Engineer: How does an antibody grip a surface where charged arginines and a glutamate sit among exposed hydrophobic side chains? The target is a transcriptional regulator from Pseudomonadota.

Target sequence: MSQLNSIDKGLEVFDNLPESAFVRLPVVMGLFSCSAPTVWRRVAEEVIPRPKKLSGITLWNVGELRKTLSSLEG

Starting antibody Fv, numbered sequentially along each chain: VH: QVQLQETGGGLVQPGASMKLSCKASGFTFDGTISYWVRQRPGQGLEWVAWIFLFDGLADYNDKVKGRATITRDTSSNTAYLQMSSLTSEDTAVYYCARLEGTTDYWGQGTTVTVSS VL: DIVLTQTPLTLPVSPGQRATISCRASQSVESFGFNDLQWYQQKPGQPPKLLVYWASKLASGVPARFSGSGSGTDFTLTIHPVEPEDFATYFCQQTKTSPATFGGGTKLEIK

Co-folded model of the target and the binder:
């Protein structure tokens, strides 16, 4: 329940975030319409950008995610 | 060499709790998912829960939500699955697994038997 | 939940021959040109072992006699030629949506 709410909130604001912002795994799952194991397999194959690991948190850069989505949707 | 070992199975009574452990060796503890899959006797595989080992983010199969907790201890390189209110439907071999790159590695499993 | 239906339930085959196992999903497992369907092998008393991910990519160390194909809702695992060590149960798995789900299994048996 709380993870689904976190996905909904992140997706709602994603288009308005600055390119320097970061998001967590639930938003990435929503953006690419896939489960957590699939996100990680796609990171391993360099389809989804590698995250940064900062202070015990795994984070993805918004600008990199947008670039990836544009190339996959184009 | 990457290895996973489950412990904590055994015979339990209906309504009891269990705590399963998954000890890992040969893995780096970051950026990966640990998960539990169970297999009922003569049946297929059922995903139970996963945890992101780096920050503790977790999710559960609806069948165990509210009575299951998946956790990890980074210092001992161990993941745990705790379940309460056990029924005969929970009788299974419980496997832990970790995703490493594009493949996953599985333990040998630990058997939980819930009998009246 | 996405239901995966495997056929046949049991597949008798002789070593050296071709085995073909089918997996059908209740809804598409495709997104962005990727099919989030895996194949696993399980021998008695052993955990599952990943053979194929994304419908057609072989996992590291898996022999080339294994191949996966298909898209959307219909998928196939092919073993050719079947070797004695390949007699086992095979499961498909989807990771497109949570919860991840598995097919019911296909037991490959010596004919």
């Amino acid at each position: 329940m709380s993870q689904l709410n976190s996905i909904d909130k992140g997706l709602e604001v994603f288009d308005n975030l600055p390119e320097s912002a970061f998001v967590r795994l639930p938003v990435v799952m929503g953006l690419f319409s896939c489960s957590a194991p699939t996100v990680w397999r796609r990171v391993a194959e360099e389809v989804i950008p590698r995250p940064k690991k900062l202070s015990g948190i795994t984070l993805w850069n918004v600008g990199e995610l947008r670039k990836t989505l544009s190339s996959l949707e184009g | 060499q990457v290895q996973l070992q489950e412990t904590g199975g055994g015979l339990v009574q209906p309504g009891a709790s269990m705590k399963l452990s998954c000890k890992a060796s040969g893995f780096t503890f970051d950026g990966t998912i640990s998960y539990w899959v169970r297999q009922r006797p003569g049946q297929g595989l059922e995903w139970v829960a996963w945890i992101f080992l780096f920050d503790g983010l977790a999710d559960y199969n609806d069948k165990v939500k509210g009575r299951a907790t998946i956790t990890r201890d980074t210092s001992s390189n161990t993941a745990y699955l705790q379940m309460s209110s056990l029924t005969s439907e929970d009788t299974a071999v419980y496997y832990c697994a970790r995703l490493e790159g594009t493949t996953d590695y599985w333990g040998q499993g630990t058997t939980v038997t819930v009998s009246s | 939940d996405i239901v995966l239906t495997q056929t046949p339930l049991t597949l008798p085959v002789s070593p050296g021959q071709r085995a073909t196992i089918s997996c059908r999903a209740s809804q598409s497992v495709e997104s962005f040109g990727f099919n989030d369907l895996q194949w696993y092998q399980q021998k008695p008393g052993q955990p599952p072992k990943l053979l194929v991910y994304w419908a057609s990519k072989l996992a590291s160390g898996v022999p080339a006699r294994f191949s996966g194909s298909g898209s959307g809702t219909d998928f196939t695992l092919t073993i050719h030629p079947v070797e004695p060590e390949d007699f086992a149960t095979y499961f498909c798995q989807q990771t497109k949506t949570s919860p991840a789900t598995f097919g019911g299994g296909t037991k490959l048996e010596i004919k």

Analyst: It has to pair charges and cover nonpolar patches within the same small area. All structures and binding changes here are computed, and none is confirmed by measurement.

Engineer: Light-chain Asp36, in CDR-L1, rests against target Thr38 and forms a salt bridge with Arg42. What does Asp36 to Glu do?

Analyst: Predicted affinity falls, and no reliable bound structure emerges. The charge is the same, so the extra length may fit poorly in these surroundings.

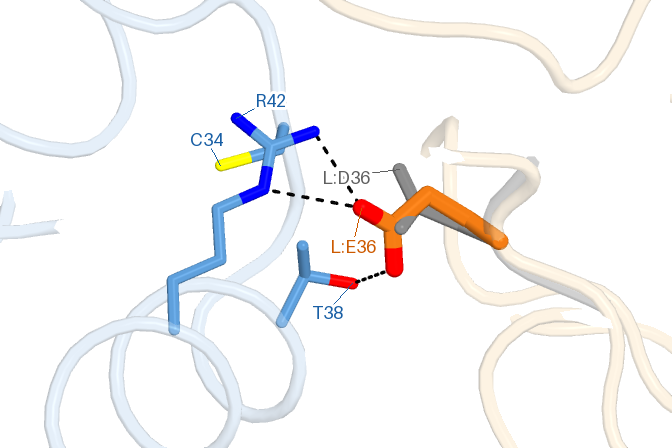
Light-chain Asp36 to Glu near target Thr38 and Arg42, with the old side chain gray, the new one orange and target residues blue. Only one of the repeated predictions is pictured each time, with dashes for its possible hydrogen bonds; the description keeps to bonds found in a majority of the models.

Engineer: Heavy-chain Phe52, in CDR-H2, lies against target Trp40 and Thr58. How about Phe52 to Tyr?

Analyst: Predicted affinity is about the same. Tyr keeps those contacts and hydrogen-bonds to Thr58, which may only repay the cost of taking its hydroxyl out of water.

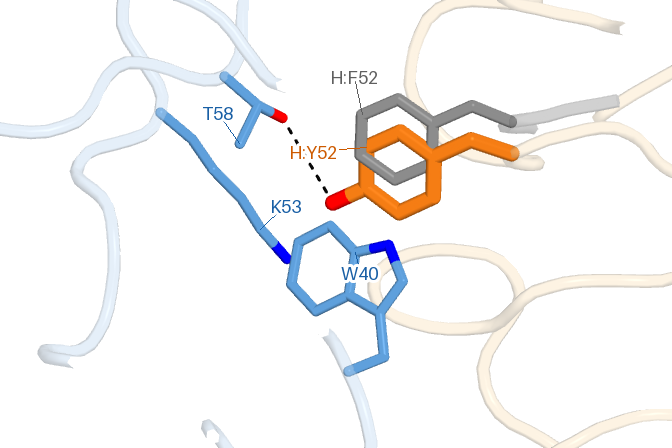
Heavy-chain Phe52 to Tyr, with target Trp40, Lys53 and Thr58.

Engineer: Light-chain Gln38 touches target Arg41. What happens with Gln38 to Glu?

Analyst: The predicted effect is negative, with no dependable pose. Heavy-chain Asp104 already pairs with Arg41, so another acid may be unwelcome.

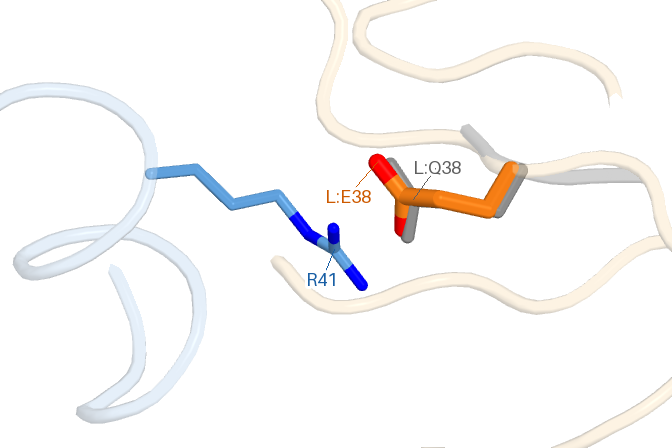
Light-chain Gln38 to Glu, with target Arg41.

Engineer: And light-chain Asp36 to Phe, at the contact with target Thr38 and Arg42?

Analyst: Predicted affinity is lower, and the binding arrangement is uncertain. A bulky ring without a polar group probably suits this spot badly.

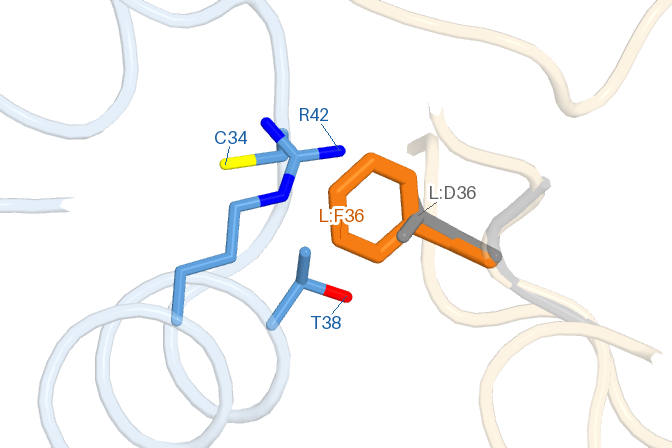
Light-chain Asp36 to Phe laid onto the earlier design's pose, with target Thr38 and Arg42.

Engineer: The next candidate combines heavy-chain Phe52 to Met, beside target Trp40 and Thr58, with light-chain Ser31 to Val and Asp36 to Glu. Ser31 hydrogen-bonds to target Arg42, Asp36's partner.

Analyst: Predicted affinity holds roughly level, so the starting design remains the running best. Met trades Trp40 for Leu25, Val leans on Arg42 and bonds to it through the backbone, and Glu keeps the salt bridge while hydrogen-bonding to Thr38. Glu's effect therefore seems to depend on the accompanying changes.

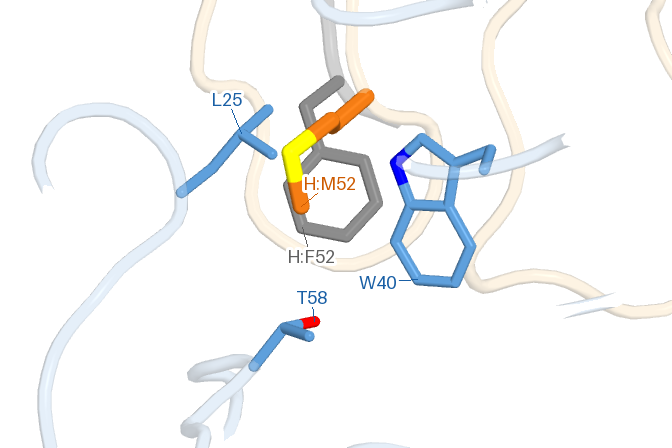
Heavy-chain Phe52 to Met, with target Leu25, Trp40 and Thr58.

Engineer: What about heavy-chain Leu99 to Ala and Gly101 to Ser, with light-chain Thr95 to Ile? Leu99 covers target Pro37 and Arg41, Gly101 grazes Trp40, Arg41 and Ala44, and Thr95 hydrogen-bonds to Ser35 and Thr38.

Analyst: Predicted affinity falls, and the complex cannot be placed with confidence. Losing Leu's bulk or Thr's hydroxyl could matter, but the changes cannot be separated.

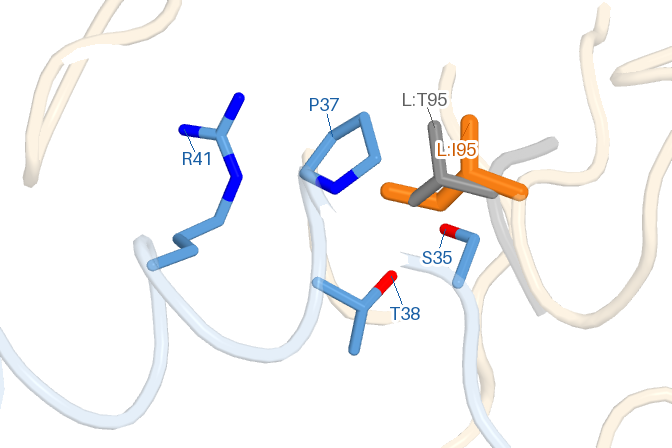
Light-chain Thr95 to Ile, with target Ser35, Pro37, Thr38 and Arg41.

Engineer: Now heavy-chain Phe52 to Glu, Asp55 to Glu and Thr102 to Val. Phe52 meets target Trp40 and Thr58, Asp55 pairs with Arg24, and Thr102 touches Glu45 while its backbone bonds to Arg41.

Analyst: Predicted affinity rises, and this becomes the running best. Glu52 lies against Leu25 and Trp40, Val102 keeps Thr's contacts, and heavy-chain Thr32 now meets Trp40. Glu55 retains the salt bridge and reaches Ile57 and the backbone of Thr58. That reach may help, though the credit belongs to the combination.

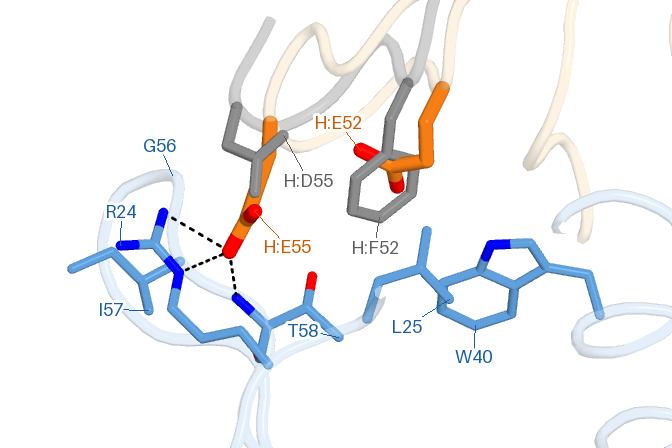
Heavy-chain Asp55 to Glu and Phe52 to Glu, with target Arg24, Leu25, Trp40, Ile57 and Thr58.

Engineer: Heavy-chain Val102, in CDR-H3, now holds that place by target Arg41 and Glu45. How does Val102 to Phe fare?

Analyst: The predicted effect is negative. Phe makes the same contacts, so they do not explain the loss.

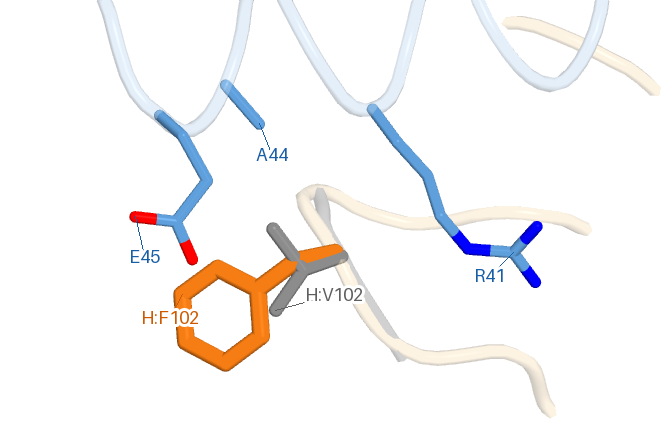
Heavy-chain Val102 to Phe, with target Arg41, Ala44 and Glu45.

Engineer: What of light-chain Asp36 to Tyr, again facing target Thr38 and Arg42?

Analyst: Predicted affinity falls sharply, and no trustworthy pose results. Together with Phe, this suggests a ring is too large here, even with a hydroxyl.

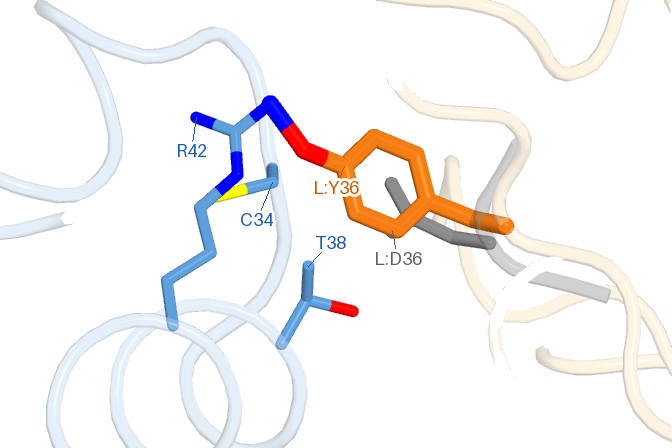
Light-chain Asp36 to Tyr, with target Cys34, Thr38 and Arg42.

Engineer: Consider light-chain Phe34 to Lys, Asp36 to Glu and Ser98 to His. Phe34 lies against target Arg42 and Val47, Asp36 pairs with Arg42, and Ser98 brushes Ser35.

Analyst: Predicted affinity is lower, with the bound structure unresolved. Lys could repel Arg42, but Glu36 was unfavorable alone in the starting design, so the cause is unclear.

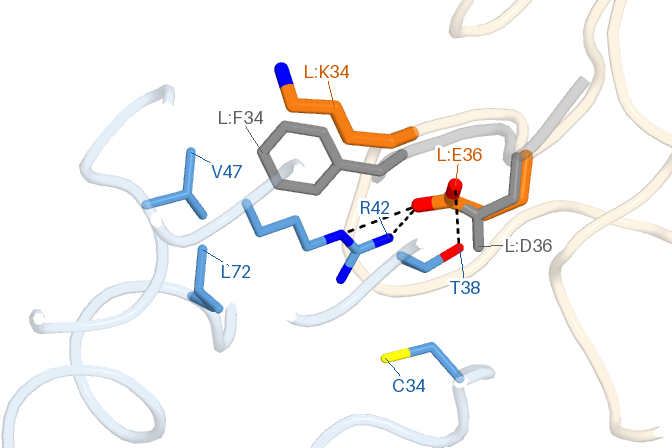
Light-chain Asp36 to Glu and Phe34 to Lys, with target Thr38, Arg42 and Val47.

Engineer: And light-chain Asp36 to Ser, giving up the charge opposite target Arg42?

Analyst: Predicted affinity is essentially unchanged, and Asp stays. Ser touches Thr38 and hydrogen-bonds to Arg42, as does the backbone of light-chain Phe34, while heavy-chain Glu55 leaves Ile57. A small polar group seems sufficient without a salt bridge.

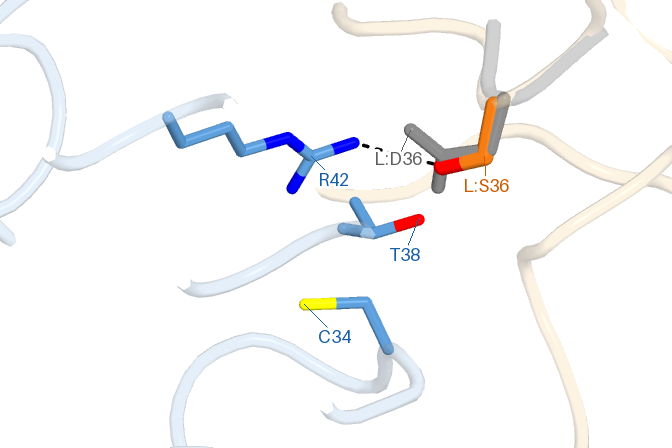
Light-chain Asp36 to Ser, with target Cys34, Thr38 and Arg42.

Engineer: Light-chain Lys96, in CDR-L3, hydrogen-bonds to the backbone of target Ser33 and makes a backbone-to-backbone bond with Ser35. What does Lys96 to Leu do?

Analyst: The predicted effect is positive, and Leu joins the running best. It gives up the Ser33 bond, keeps the Ser35 bond and settles against Cys34. Heavy-chain Trp50 gains target Pro37, and light-chain Ser31 now bonds to Arg42 through its backbone. Nonpolar contact probably suits this spot better than a positive charge near the target's arginines.

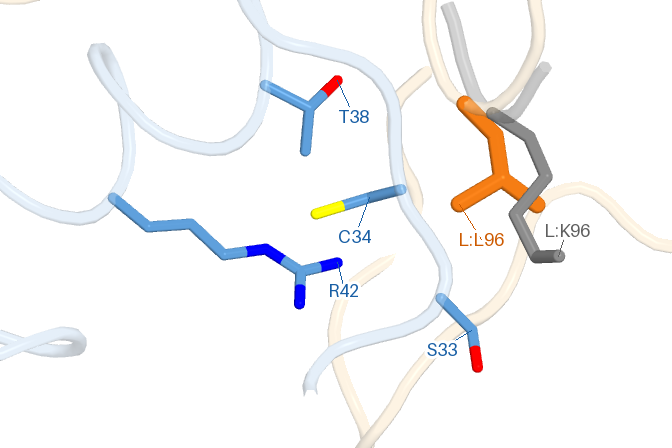
Light-chain Lys96 to Leu, with target Ser33, Cys34, Thr38 and Arg42.

Engineer: Next come heavy-chain Leu99 to Ile, over target Pro37 and Arg41, with light-chain Trp54 to Leu and Thr95 to Asn. Trp54 spans target Arg41, Arg42, Glu45 and Val47, and Thr95 bonds to Ser35 and Thr38.

Analyst: Predicted affinity is much lower. Ile keeps Leu99's contacts, but Leu54 only skims the surface, and Asn loses the Thr38 bonds while touching Pro37. Despite some new contacts nearby, heavy-chain Val102 and Glu55 lose their bonds to Arg41 and Thr58. Removing the broad Trp ring is a plausible cause, though it is not isolated.

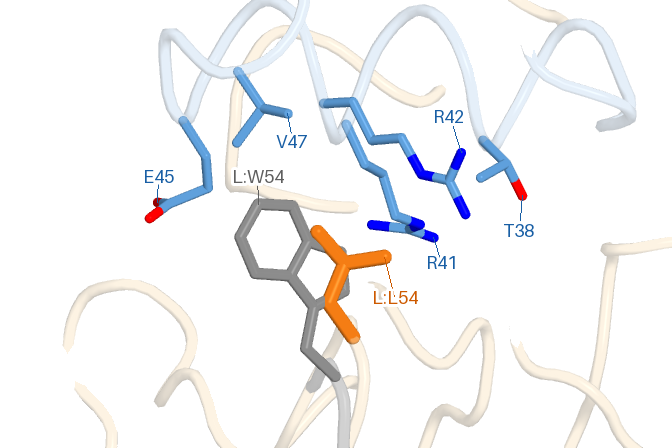
Light-chain Trp54 to Leu, with target Arg41, Arg42, Glu45 and Val47.

Engineer: What about heavy-chain Leu99 to Ser alone, at target Pro37 and Arg41?

Analyst: Predicted affinity falls steeply. Ser makes no lasting contact, and the same bonds from heavy-chain Val102 and Glu55 disappear. Leu's hydrophobic bulk likely fills this space and steadies the surrounding interface.

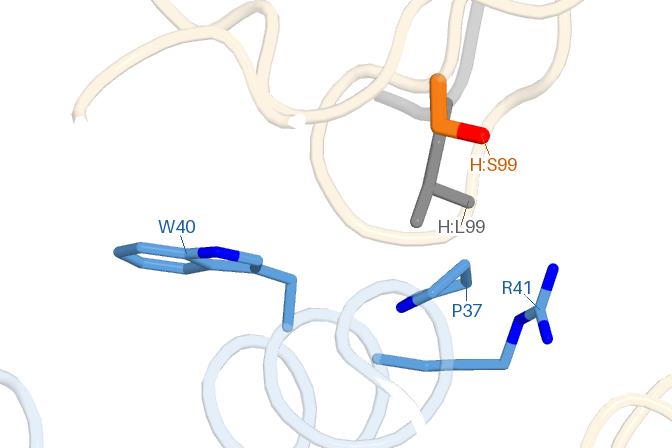
Heavy-chain Leu99 to Ser, with target Pro37, Trp40 and Arg41.

Engineer: Light-chain Ala100, in CDR-L3, has no consistent contact with the target. How does Ala100 to Leu do?

Analyst: Predicted affinity is higher, so Leu is carried forward. It only grazes target Ser35 and Pro37, but heavy-chain Tyr35 now meets Pro37. The benefit may be indirect, through tighter packing around that proline.

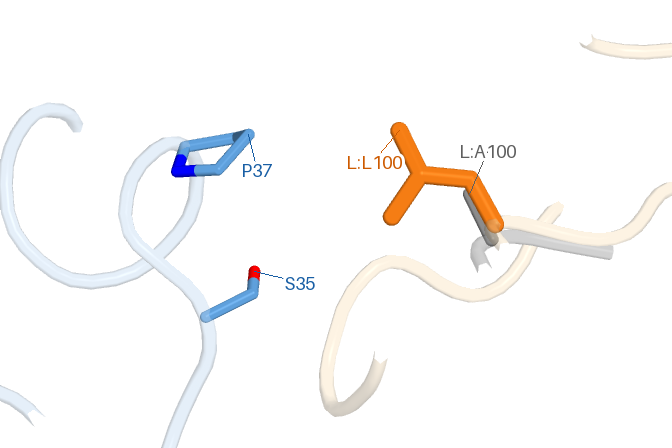
Light-chain Ala100 to Leu, with target Ser35 and Pro37.

Engineer: Take light-chain Phe32 to Ala, Tyr53 to Arg and Ser98 to Gln. Phe32 nestles against the target's Phe32, Leu69 and Leu72. Framework Tyr53 touches target Arg41 and hydrogen-bonds to Glu45, while Ser98 brushes Ser35.

Analyst: The predicted effect is negative. Arg forms a salt bridge with Glu45, Gln still just grazes Ser35, and Ala largely vacates the hydrophobic patch. Heavy-chain Leu99 gains contacts, but Val102 loses Arg41. Uncovering the patch may outweigh the new charge pair, though no change is tested alone.

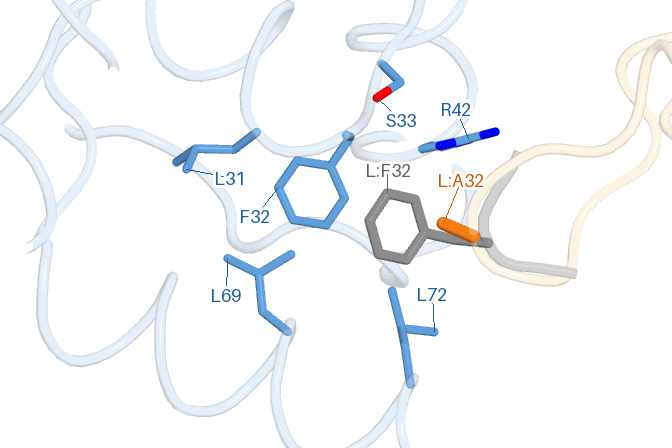
Light-chain Phe32 to Ala, with target Phe32, Leu69 and Leu72.

Engineer: Which design is best overall?

Analyst: The one with heavy-chain Glu52, Glu55 and Val102 and light-chain Leu96 and Leu100. Its predicted affinity is far higher than the start's, with moderate confidence in the modelled interface.

Final sequence: VH: QVQLQETGGGLVQPGASMKLSCKASGFTFDGTISYWVRQRPGQGLEWVAWIELFEGLADYNDKVKGRATITRDTSSNTAYLQMSSLTSEDTAVYYCARLEGVTDYWGQGTTVTVSS VL: DIVLTQTPLTLPVSPGQRATISCRASQSVESFGFNDLQWYQQKPGQPPKLLVYWASKLASGVPARFSGSGSGTDFTLTIHPVEPEDFATYFCQQTLTSPLTFGGGTKLEIK

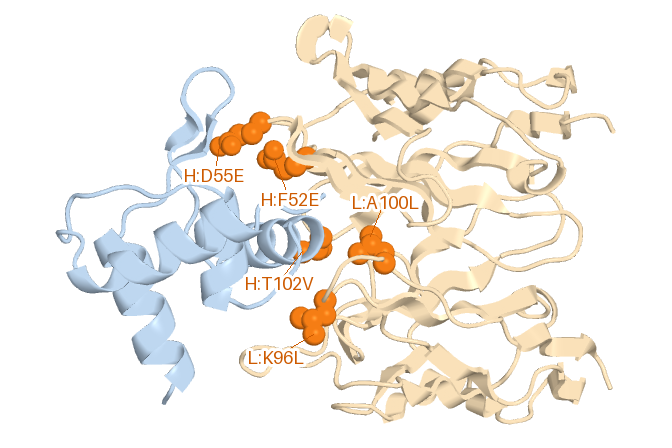
The final complex, with the target pale blue, the binder pale orange and side chains differing from the start as orange spheres.

Engineer: So what does this target want from a binder?

Analyst: The predictions favor hydrophobic bulk around target Pro37, from heavy-chain Leu99 and light-chain Leu100, and light-chain Leu96 against target Cys34. Opposite target Arg42, light-chain position 36 does best small and polar, as Asp or Ser.

The favored design also pairs target Arg24 and Arg41 with heavy-chain Glu55 and Asp104. It keeps light-chain Thr95 for hydrogen bonds and the rings of light-chain Phe32, Phe34, Tyr53 and Trp54 for coverage, although those positions are changed only in combinations. Heavy-chain position 52 appears tolerant.

The predictions argue against rings at light-chain 36, Glu at light-chain 38, Phe at heavy-chain 102 and a small side chain at heavy-chain 99.